Substitutions in a minibinder against a bacterial CIA30 domain protein

The starting design was an 89-residue helical minibinder directed at a bacterial NADH:ubiquinone oxidoreductase intermediate-associated protein 30 (CIA30) domain-containing protein. All structures and binding effects here are model predictions, and experiments might show otherwise.

Target: MTIRRRIPLTGTWTVVNDGVMGGRSTSTVQEDPTGTIVFAGDVSLENNGGFASVRLPIAESDLSAFGGLRLRLRGDGNRYQIRLRTDDRFDGIAYSARFQTTGDWETVEIPYAAFEPTFRGVRPRGAPPLDPSRIRQLGFLIADEQAGPFRLEVADLSAYVVNTAPH

Starting design: MKTDEEYVKMLLKLAKKKGLPKISKAHANSMVELVKKYLKKYDKDDPYKIADAAQSEFFEKYQVDDGSPSAQVLNELIESALYSMIGEQ

Folding the sequences together gives this model.
């Protein structure tokens, strides 16, 4: 009934925080042998800061047969964003969806339609919807004025679809 | 015509008005330099191309994520520098 395709989280993660513009947020990403990643750090609102993020280039594959992304994760009660990019640009359109976390391991499902485009801090009206056939970058971000320590563990990411087609 | 220093002062004042009072002189100078670079490279009849190039290089140089609370204002400052320069010519 649910058809899934795993998206590997292994690879070279890049930390992109607010420090170059003078912010004081810190973060790391660690990867264990099972492919679980831990995105953790401390968000500071000082000096026009207030975010921490990590990015991973992913192998191009056509995920348009699926309806969304499924994560197995454990957060800390903070709200996070998953970010998708359909090109290799640093500053291209990011398709973002927010998800609330608890303190427990949980499964979060995010339909493609829930991803909203952002571009250089603006929500562009004319941006195309997310094209799941062209996803090239994956990321996680914490912002929304959530100062203090944070920790997000992500054990699995997959594209999913619930097969509900009649006949 | 404004000098580079006058553009920098304009941008710092505008940044403060738009909620980024701590943007540095170095950041503002970089915006001015990038806008001038792409004005020289492209015809000013295509301001969107000039703005896009300057903004892209600034965001990459300073690793400005679009989720940053600063991103929109930084983008607007670069546009303001561009349109100020075009309007003086």
């Amino acid at each position: 009934m649910t058809i899934r395709r795993r998206i590997p989280l292994t690879g070279t993660w890049t930390v992109v925080n607010d420090g170059v513009m003078g912010g004081r947020s810190t973060s790391t990403v660690q990867e264990d042998p099972t492919g679980t990643i831990v995105f953790a750090g401390d968000v500071s609102l000082e000096n026009n800061g207030g975010f921490a993020s990590v990015r991973l280039p992913i192998a191009e594959s056509d995920l348009s047969a699926f309806g969304g992304l499924r994560l197995r994760l454990r957060g800390d009660g903070n709200r996070y964003q998953i970010r998708l990019r359909t090109d290799d640009r640093f500053d291209g359109i990011a398709y973002s969806a927010r998800f609330q976390t608890t303190g427990d391991w949980e499964t979060v499902e995010i339909p493609y339609a829930a991803f909203e485009p952002t571009f250089r801090g603006v929500r562009p009206r004319g941006a195309p919807p997310l094209d799941p056939s062209r996803i090239r970058q994956l990321g996680f971000l914490i912002a929304d004025e959530q100062a203090g320590p944070f920790r997000l563990e992500v054990a699995d990411l997959s594209a999913y679809v619930v097969n509900t087609a009649p006949h | 015509m404004k000098t580079d220093e006058e553009y920098v002062k304009m941008l710092l004042k505008l940044a403060k008005k738009k909620g980024l009072p701590k943007i540095s002189k170095a950041h503002a100078n970089s915006m001015v330099e990038l806008v001038k670079k792409y004005l020289k490279k492209y015809d000013k009849d295509d301001p969107y191309k000039i703005a896009d190039a300057a903004q892209s290089e600034f965001f990459e140089k300073y690793q400005v994520d679009d989720g940053s609370p600063s991103a929109q204002v930084l983008n607007e400052l670069i546009e303001s520098a561009l349109y100020s320069m075009i309007g003086e010519q």

The binder sat on the target mainly through helix 3, helix 4 and the loop joining them. Helix 3 lay against the target loops bearing Arg89, Phe90, Asp91 and Arg120. The joining loop reached the target's strand arginines, Arg55, Arg83 and Arg85, while several binder side chains gathered around target Met21. Each mutant was made from the current lead, initially this design, and compared with it.

1. Val64→Phe altered a joining-loop residue that rested on target Met21. The mutant ranked far lower. It had no reliable pose, and the ring may have been too large for the space.

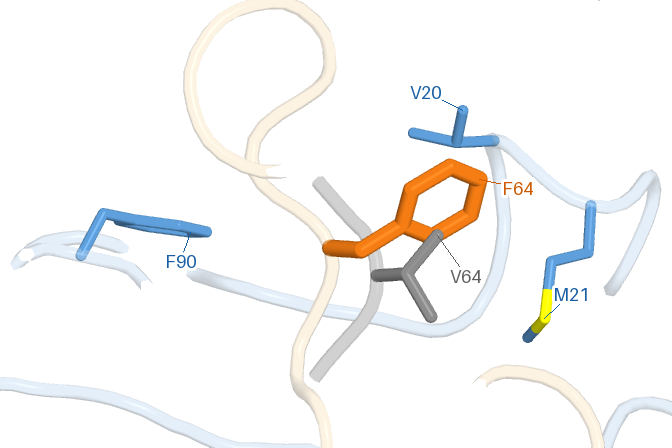
Val64→Phe near target Val20, Met21 and Phe90, with the old side chain gray, the new one orange and target residues blue. The close-ups each come from a single predicted structure, whose polar contacts are dashed; the discussion ignores those that don't recur across predictions.

2. Phe58→Tyr and Phe59→His changed helix 3, where Phe58 grazed target Met21 and Phe59 lay against target Arg120. The modelled interface deteriorated. Tyr58 made no lasting contact, while His59 touched target Asp91 and Arg120. Added polarity at either position may have been the cost.

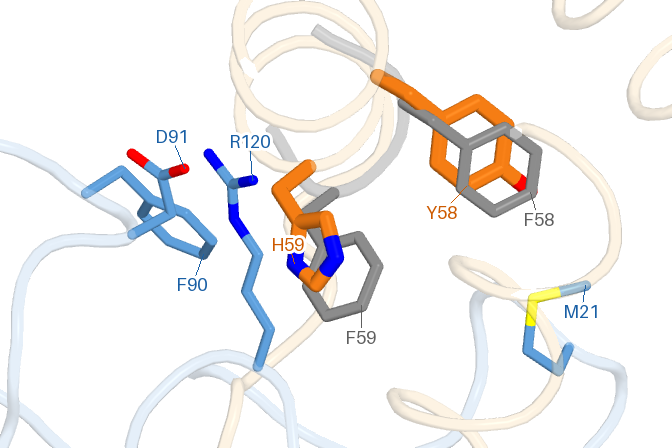
Phe58→Tyr and Phe59→His with target Met21, Phe90, Asp91 and Arg120.

3. Lys22→Asn, Ser30→Thr and Val64→Ile came together. Loop residue Lys22 had hydrogen-bonded to target Asn47, Ser30 in helix 2 had no steady partner, and Val64 touched target Met21. The set was predicted to impair binding. Ile64 kept its contact, but Asn22 lost the hydrogen bond. Binder Glu60 also left target Phe90 and neared target Asp91, a possible source of repulsion.

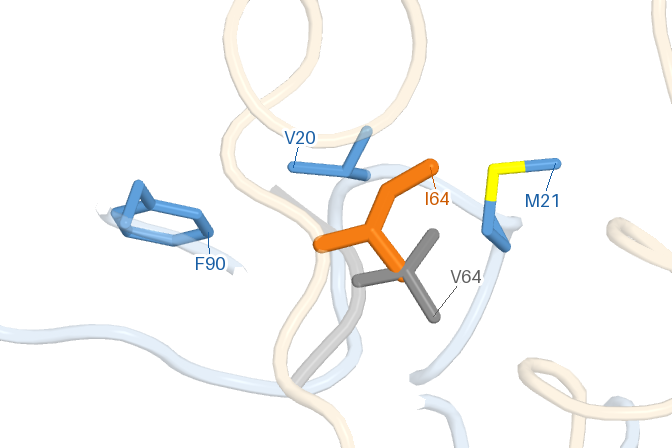
Val64→Ile beside target Val20, Met21 and Phe90.

4. Asp52→Glu lengthened a helix 3 residue that formed salt bridges with target Arg89 and Arg120, and Gly67→Asp charged a joining-loop position that brushed target Phe51, Arg83 and Leu141. The pair was predicted to be very harmful, leaving no dependable pose. Glutamate may have overreached the arginines, or aspartate may have suited its partly hydrophobic surroundings poorly.

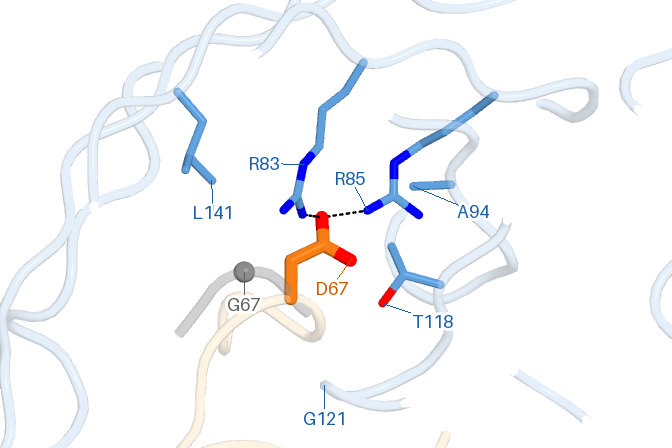
Gly67→Asp with target Arg83, Arg85, Thr118 and Leu141.

5. Asn75→Phe replaced a helix 4 residue lying against target Arg120. This mutant ranked far lower and could not be placed with confidence. A bulky ring probably crowded an arginine that helix 3 also held.

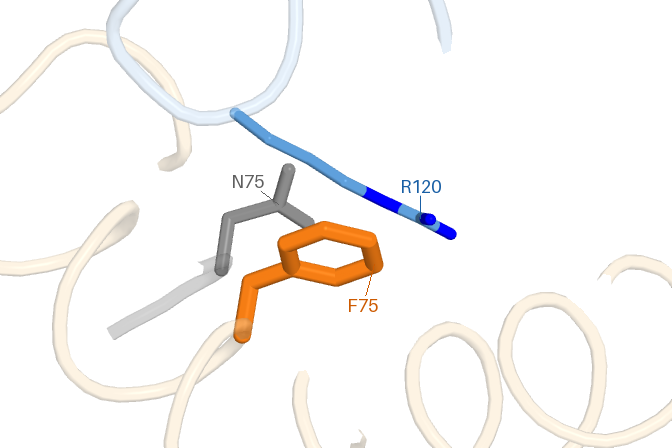
Asn75→Phe next to target Arg120.

6. Leu20→Ile, Phe58→Met and Asp66→Trp were combined. Loop residue Leu20 touched target Asn48, and Phe58 skimmed target Met21. Asp66, in the joining loop, paired with target Arg83 and Arg85 and hydrogen-bonded to target Thr118. The modelled interface deteriorated sharply, and no trustworthy pose emerged. Losing the carboxylate was a plausible cause, though it was not tested alone.

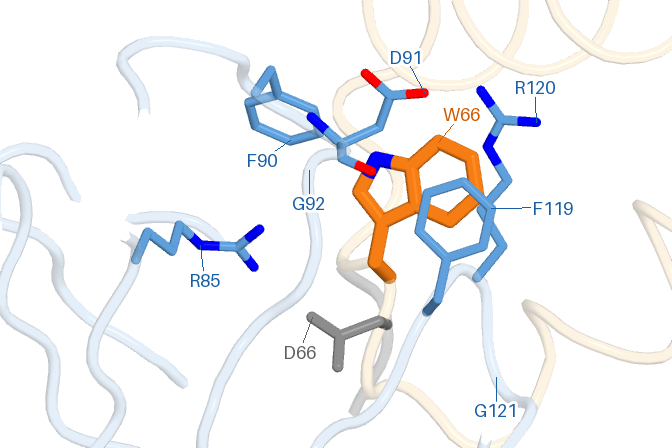
Asp66→Trp, laid onto the earlier design's pose, with target Arg85, Phe90, Asp91 and Arg120.

7. His27→Met in helix 2, Tyr62→Trp in helix 3 and Val64→Trp changed three residues touching target Met21, with Tyr62 also reaching target Val20. Together they were predicted to impair binding severely. The pose was uncertain, perhaps because two tryptophans overfilled this region.

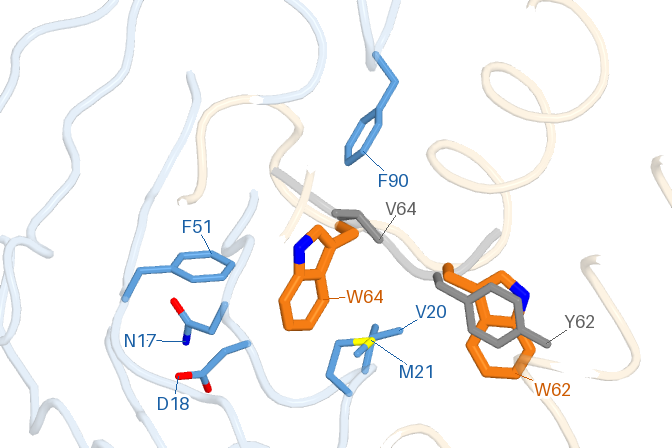
Tyr62→Trp and Val64→Trp around target Val20, Met21, Phe51 and Phe90.

8. Ser68→Asp changed a joining-loop residue resting on target Phe51, and Asn75→Ala shortened a neighbor of target Arg120. The mutant ranked higher and became the current lead. Asp68 stayed on Phe51, Ala75 had no steady contact, and binder Phe59 gained one with target Asp91. Alanine may have stabilized the helix or given Arg120 room, and extra negative charge may have suited this basic face.

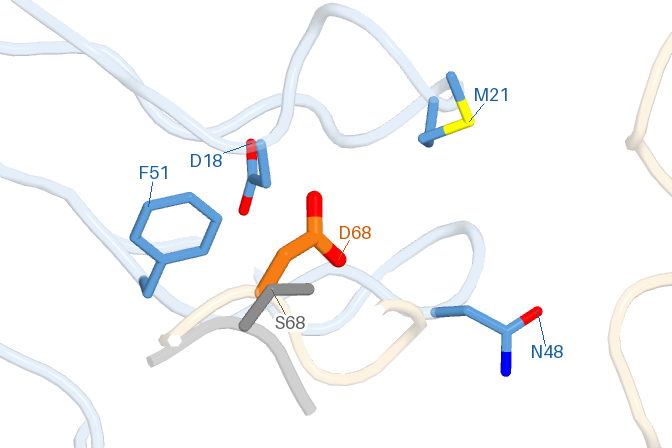
Ser68→Asp with target Asp18, Met21, Asn48 and Phe51.

9. Lys22→Asn, His27→Leu and Gly67→Leu followed. Lys22 by now only grazed target Asn47, His27 lay on target Met21, and Gly67 brushed target Phe51, Arg83 and Leu141. The modelled interface improved, and all three were carried forward. Leu67 settled against target Arg83, Thr118 and Leu141, while Asn22 and Leu27 made only glancing contacts. Binder Leu20 shifted from target Asn48 to Met21, binder Val64 gained target Val20, and binder Asp65 lost its salt bridge to target Arg85. Filling the space beside the glycine may have helped, although the substitutions were not separated.

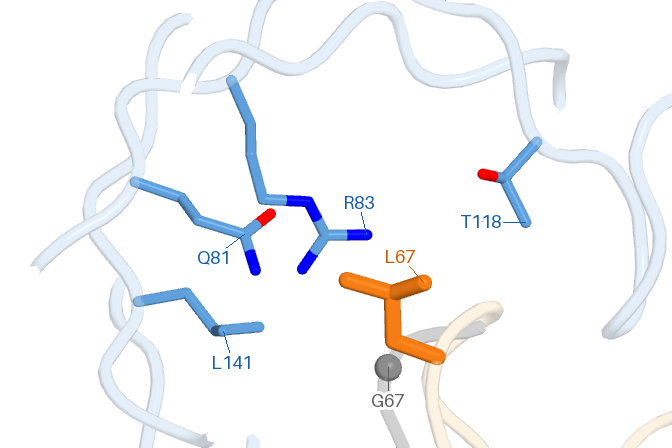
Gly67→Leu with target Gln81, Arg83, Thr118 and Leu141.

10. Gln55→Asn shortened a helix 3 residue hydrogen-bonded to target Arg120, and Gln63→Pro changed a joining-loop residue on target Phe90. The pair ranked far below the current lead. Pro63 still touched Phe90, but Asn55 lost the hydrogen bond, and binder Asp66 no longer packed against target Thr118. Asparagine was probably too short, and proline may have strained the loop.

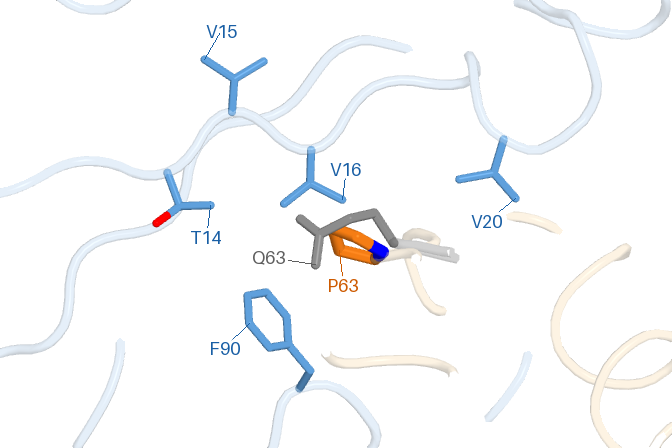
Gln63→Pro with target Val15, Val16, Val20 and Phe90.

11. Val64→Ile was tested alone, with the valine now resting on target Val20. It was predicted to be harmful. Ile64 kept that contact, but binder Leu74 moved from target Val20 to Met21, and binder Tyr62 met Val20. Even one extra carbon seemed to disturb the packing, consistent with the larger residues tried here.

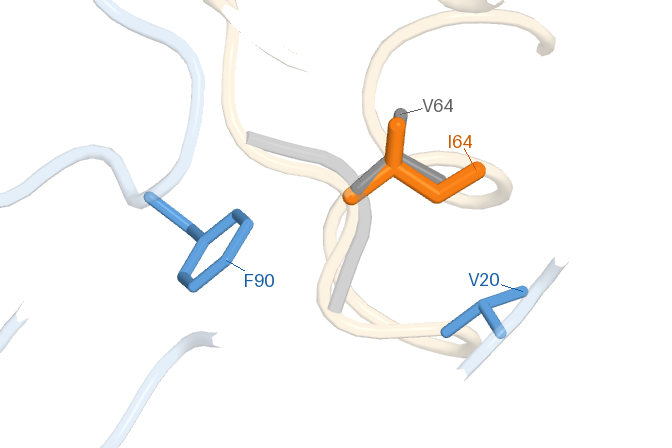
Val64→Ile between target Val20 and Phe90.

12. Leu20→Pro and Phe59→Thr replaced side chains lying on target Met21 and on target Asp91 and Arg120, respectively. Predicted binding was impaired. Pro20 only skimmed target Asn48, leaving binder Pro21 to meet Met21, and Thr59 touched target Phe90 and Asp91 but not Arg120. Either loss of packing could have been responsible.

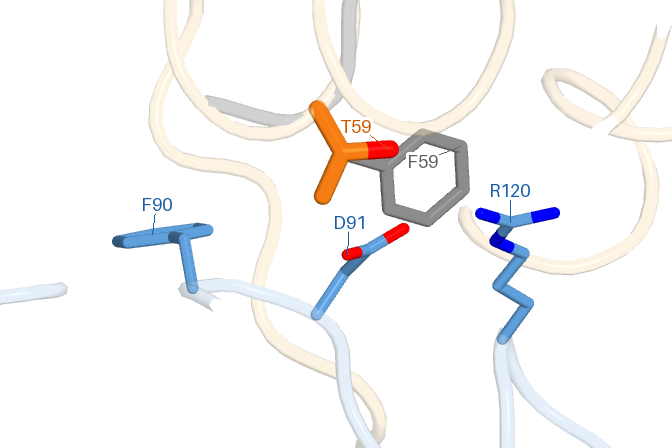
Phe59→Thr with target Phe90, Asp91 and Arg120.

13. Asp52→Asn, Glu60→Leu and Asp66→Thr removed three negative charges. Asp52 had paired with target Arg89 and Arg120, Asp66 with target Arg83 and Arg85, and Glu60 in helix 3 had rested on target Phe90. The mutant ranked far lower, with no credible pose. Neutral side chains could not form those salt bridges, which was the likeliest explanation.

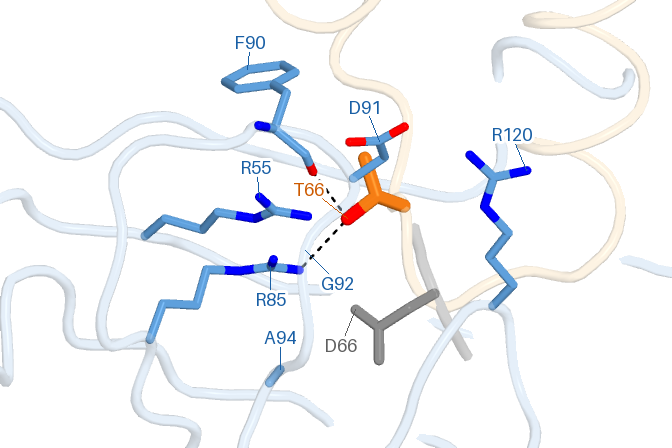
Asp66→Thr with target Arg55, Arg85, Asp91 and Arg120.

14. Asp68→Asn and Gln72→Lys altered a loop contact with target Phe51 and a helix 4 contact with target Val122. The pair was predicted to be harmless but no help, and was not kept. Both contacts persisted, and Lys72 also reached target Gly121. Unless the effects cancelled, the charge at position 68 mattered little.

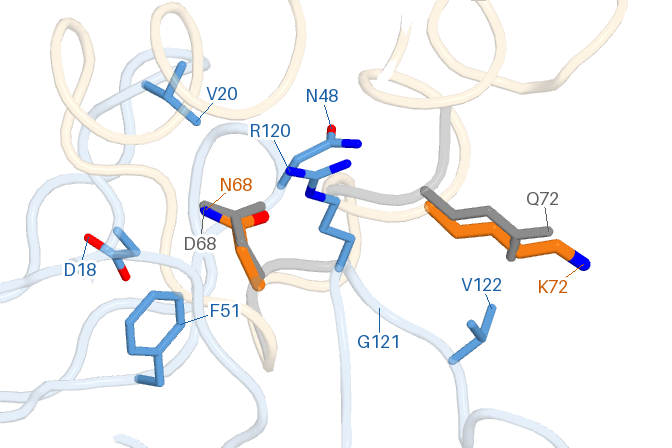
Asp68→Asn and Gln72→Lys with target Phe51, Gly121 and Val122.

15. Leu67→Phe enlarged the residue lying against target Arg83, Thr118 and Leu141. It was predicted to improve binding, and the mutant became the current lead. Phe67 packed against target Phe51, Leu141 and Ala143. The ring apparently covered this hydrophobic patch better than leucine, and the gain belonged to this substitution alone.

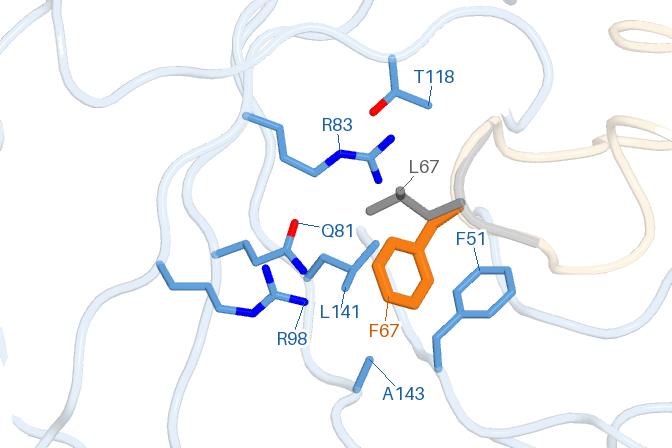
Leu67→Phe with target Phe51, Arg83, Thr118, Leu141 and Ala143.

16. Asp52→Tyr, Ser56→Gln and Gln63→Trp introduced three larger residues. Asp52 had bridged target Arg89 and Arg120, Ser56 in helix 3 had hydrogen-bonded to target Asp91, and Gln63 had touched target Phe90. The modelled interface deteriorated greatly. Without a reliable pose, lost salt bridges and crowding both remained possible causes.

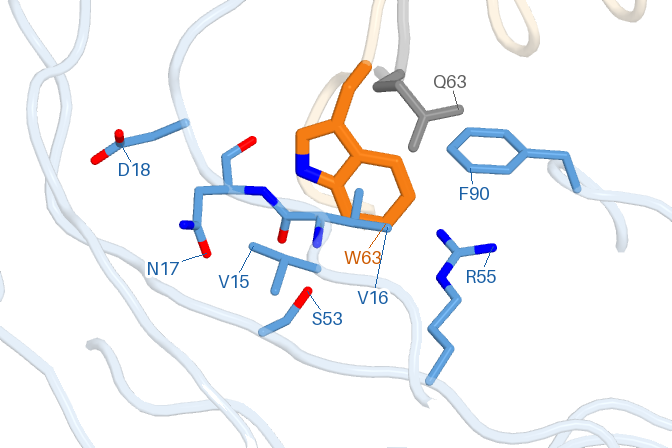
Gln63→Trp, laid onto the earlier design's pose, with target Val16, Asn17, Arg55 and Phe90.

17. Leu20→Ile swapped isomers at a loop contact with target Met21. The ranking was essentially unchanged, and the current lead stayed. Ile20 kept the contact, binder Ile23 joined it, and binder Asn22 hydrogen-bonded to the Met21 backbone. These added contacts brought no predicted gain, and either isomer seemed adequate.

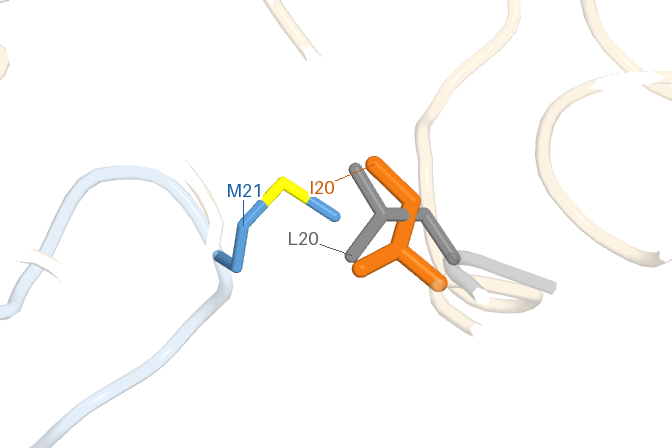
Leu20→Ile beside target Met21.

18. Phe59→Met, Glu60→Lys and Ser70→Gly were made together. Phe59 lay on target Asp91 and Arg120, Glu60 on target Phe90, and Ser70 in helix 4 grazed target Val20 and Met21. The mutant ranked lower. Met59 and Lys60 kept their partners, Gly70 had none, and binder Leu74 slipped from target Val20 to Met21. Lysine near the target's arginines, a glycine-loosened helix or the missing ring could each have contributed.

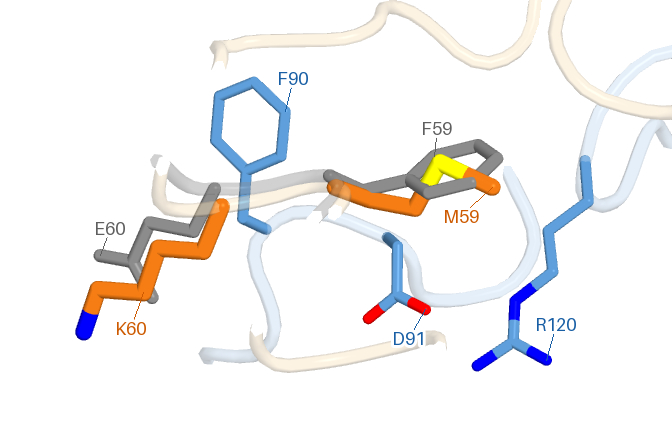
Phe59→Met and Glu60→Lys with target Phe90, Asp91 and Arg120.

The best design was mutant 15, carrying Lys22→Asn, His27→Leu, Gly67→Phe, Ser68→Asp and Asn75→Ala. It ranked far higher than the start, and its interface was confidently predicted.

Final design: MKTDEEYVKMLLKLAKKKGLPNISKALANSMVELVKKYLKKYDKDDPYKIADAAQSEFFEKYQVDDFDPSAQVLAELIESALYSMIGEQ

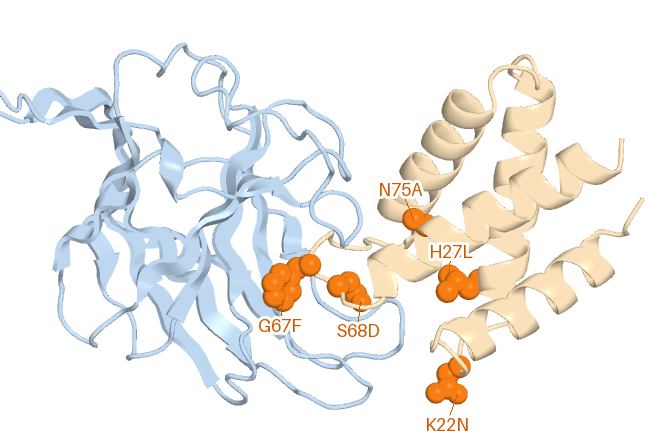
The final complex, with the target pale blue, the binder pale orange and side chains that differ from the start as orange spheres.

The predictions favored acidic binder residues facing the target's arginines: Asp52 against Arg89 and Arg120, Asp65 against Arg55 and Arg83, and Asp66 against Arg83 and Arg85. Every mutant that replaced Asp52 or Asp66 ranked far lower, though each carried other substitutions, and Asp65 was never varied. Target Arg120 was further held by binder Gln55, Phe59, Ala71, the backbone of Gln72 and, in the final model, Ala75. Mutants replacing Gln55 or Phe59 also ranked lower, again only in combinations.

The clearest predicted gain came from an aromatic ring at binder position 67, over target Phe51, Leu141 and Ala143. Elsewhere the models favored modest size, with valine at 64 against target Val20 and a small residue at 75, while positions 20, 68 and 72 tolerated some change. They argued against enlarging Val64, placing a ring at 75, or removing the charges that met the arginines.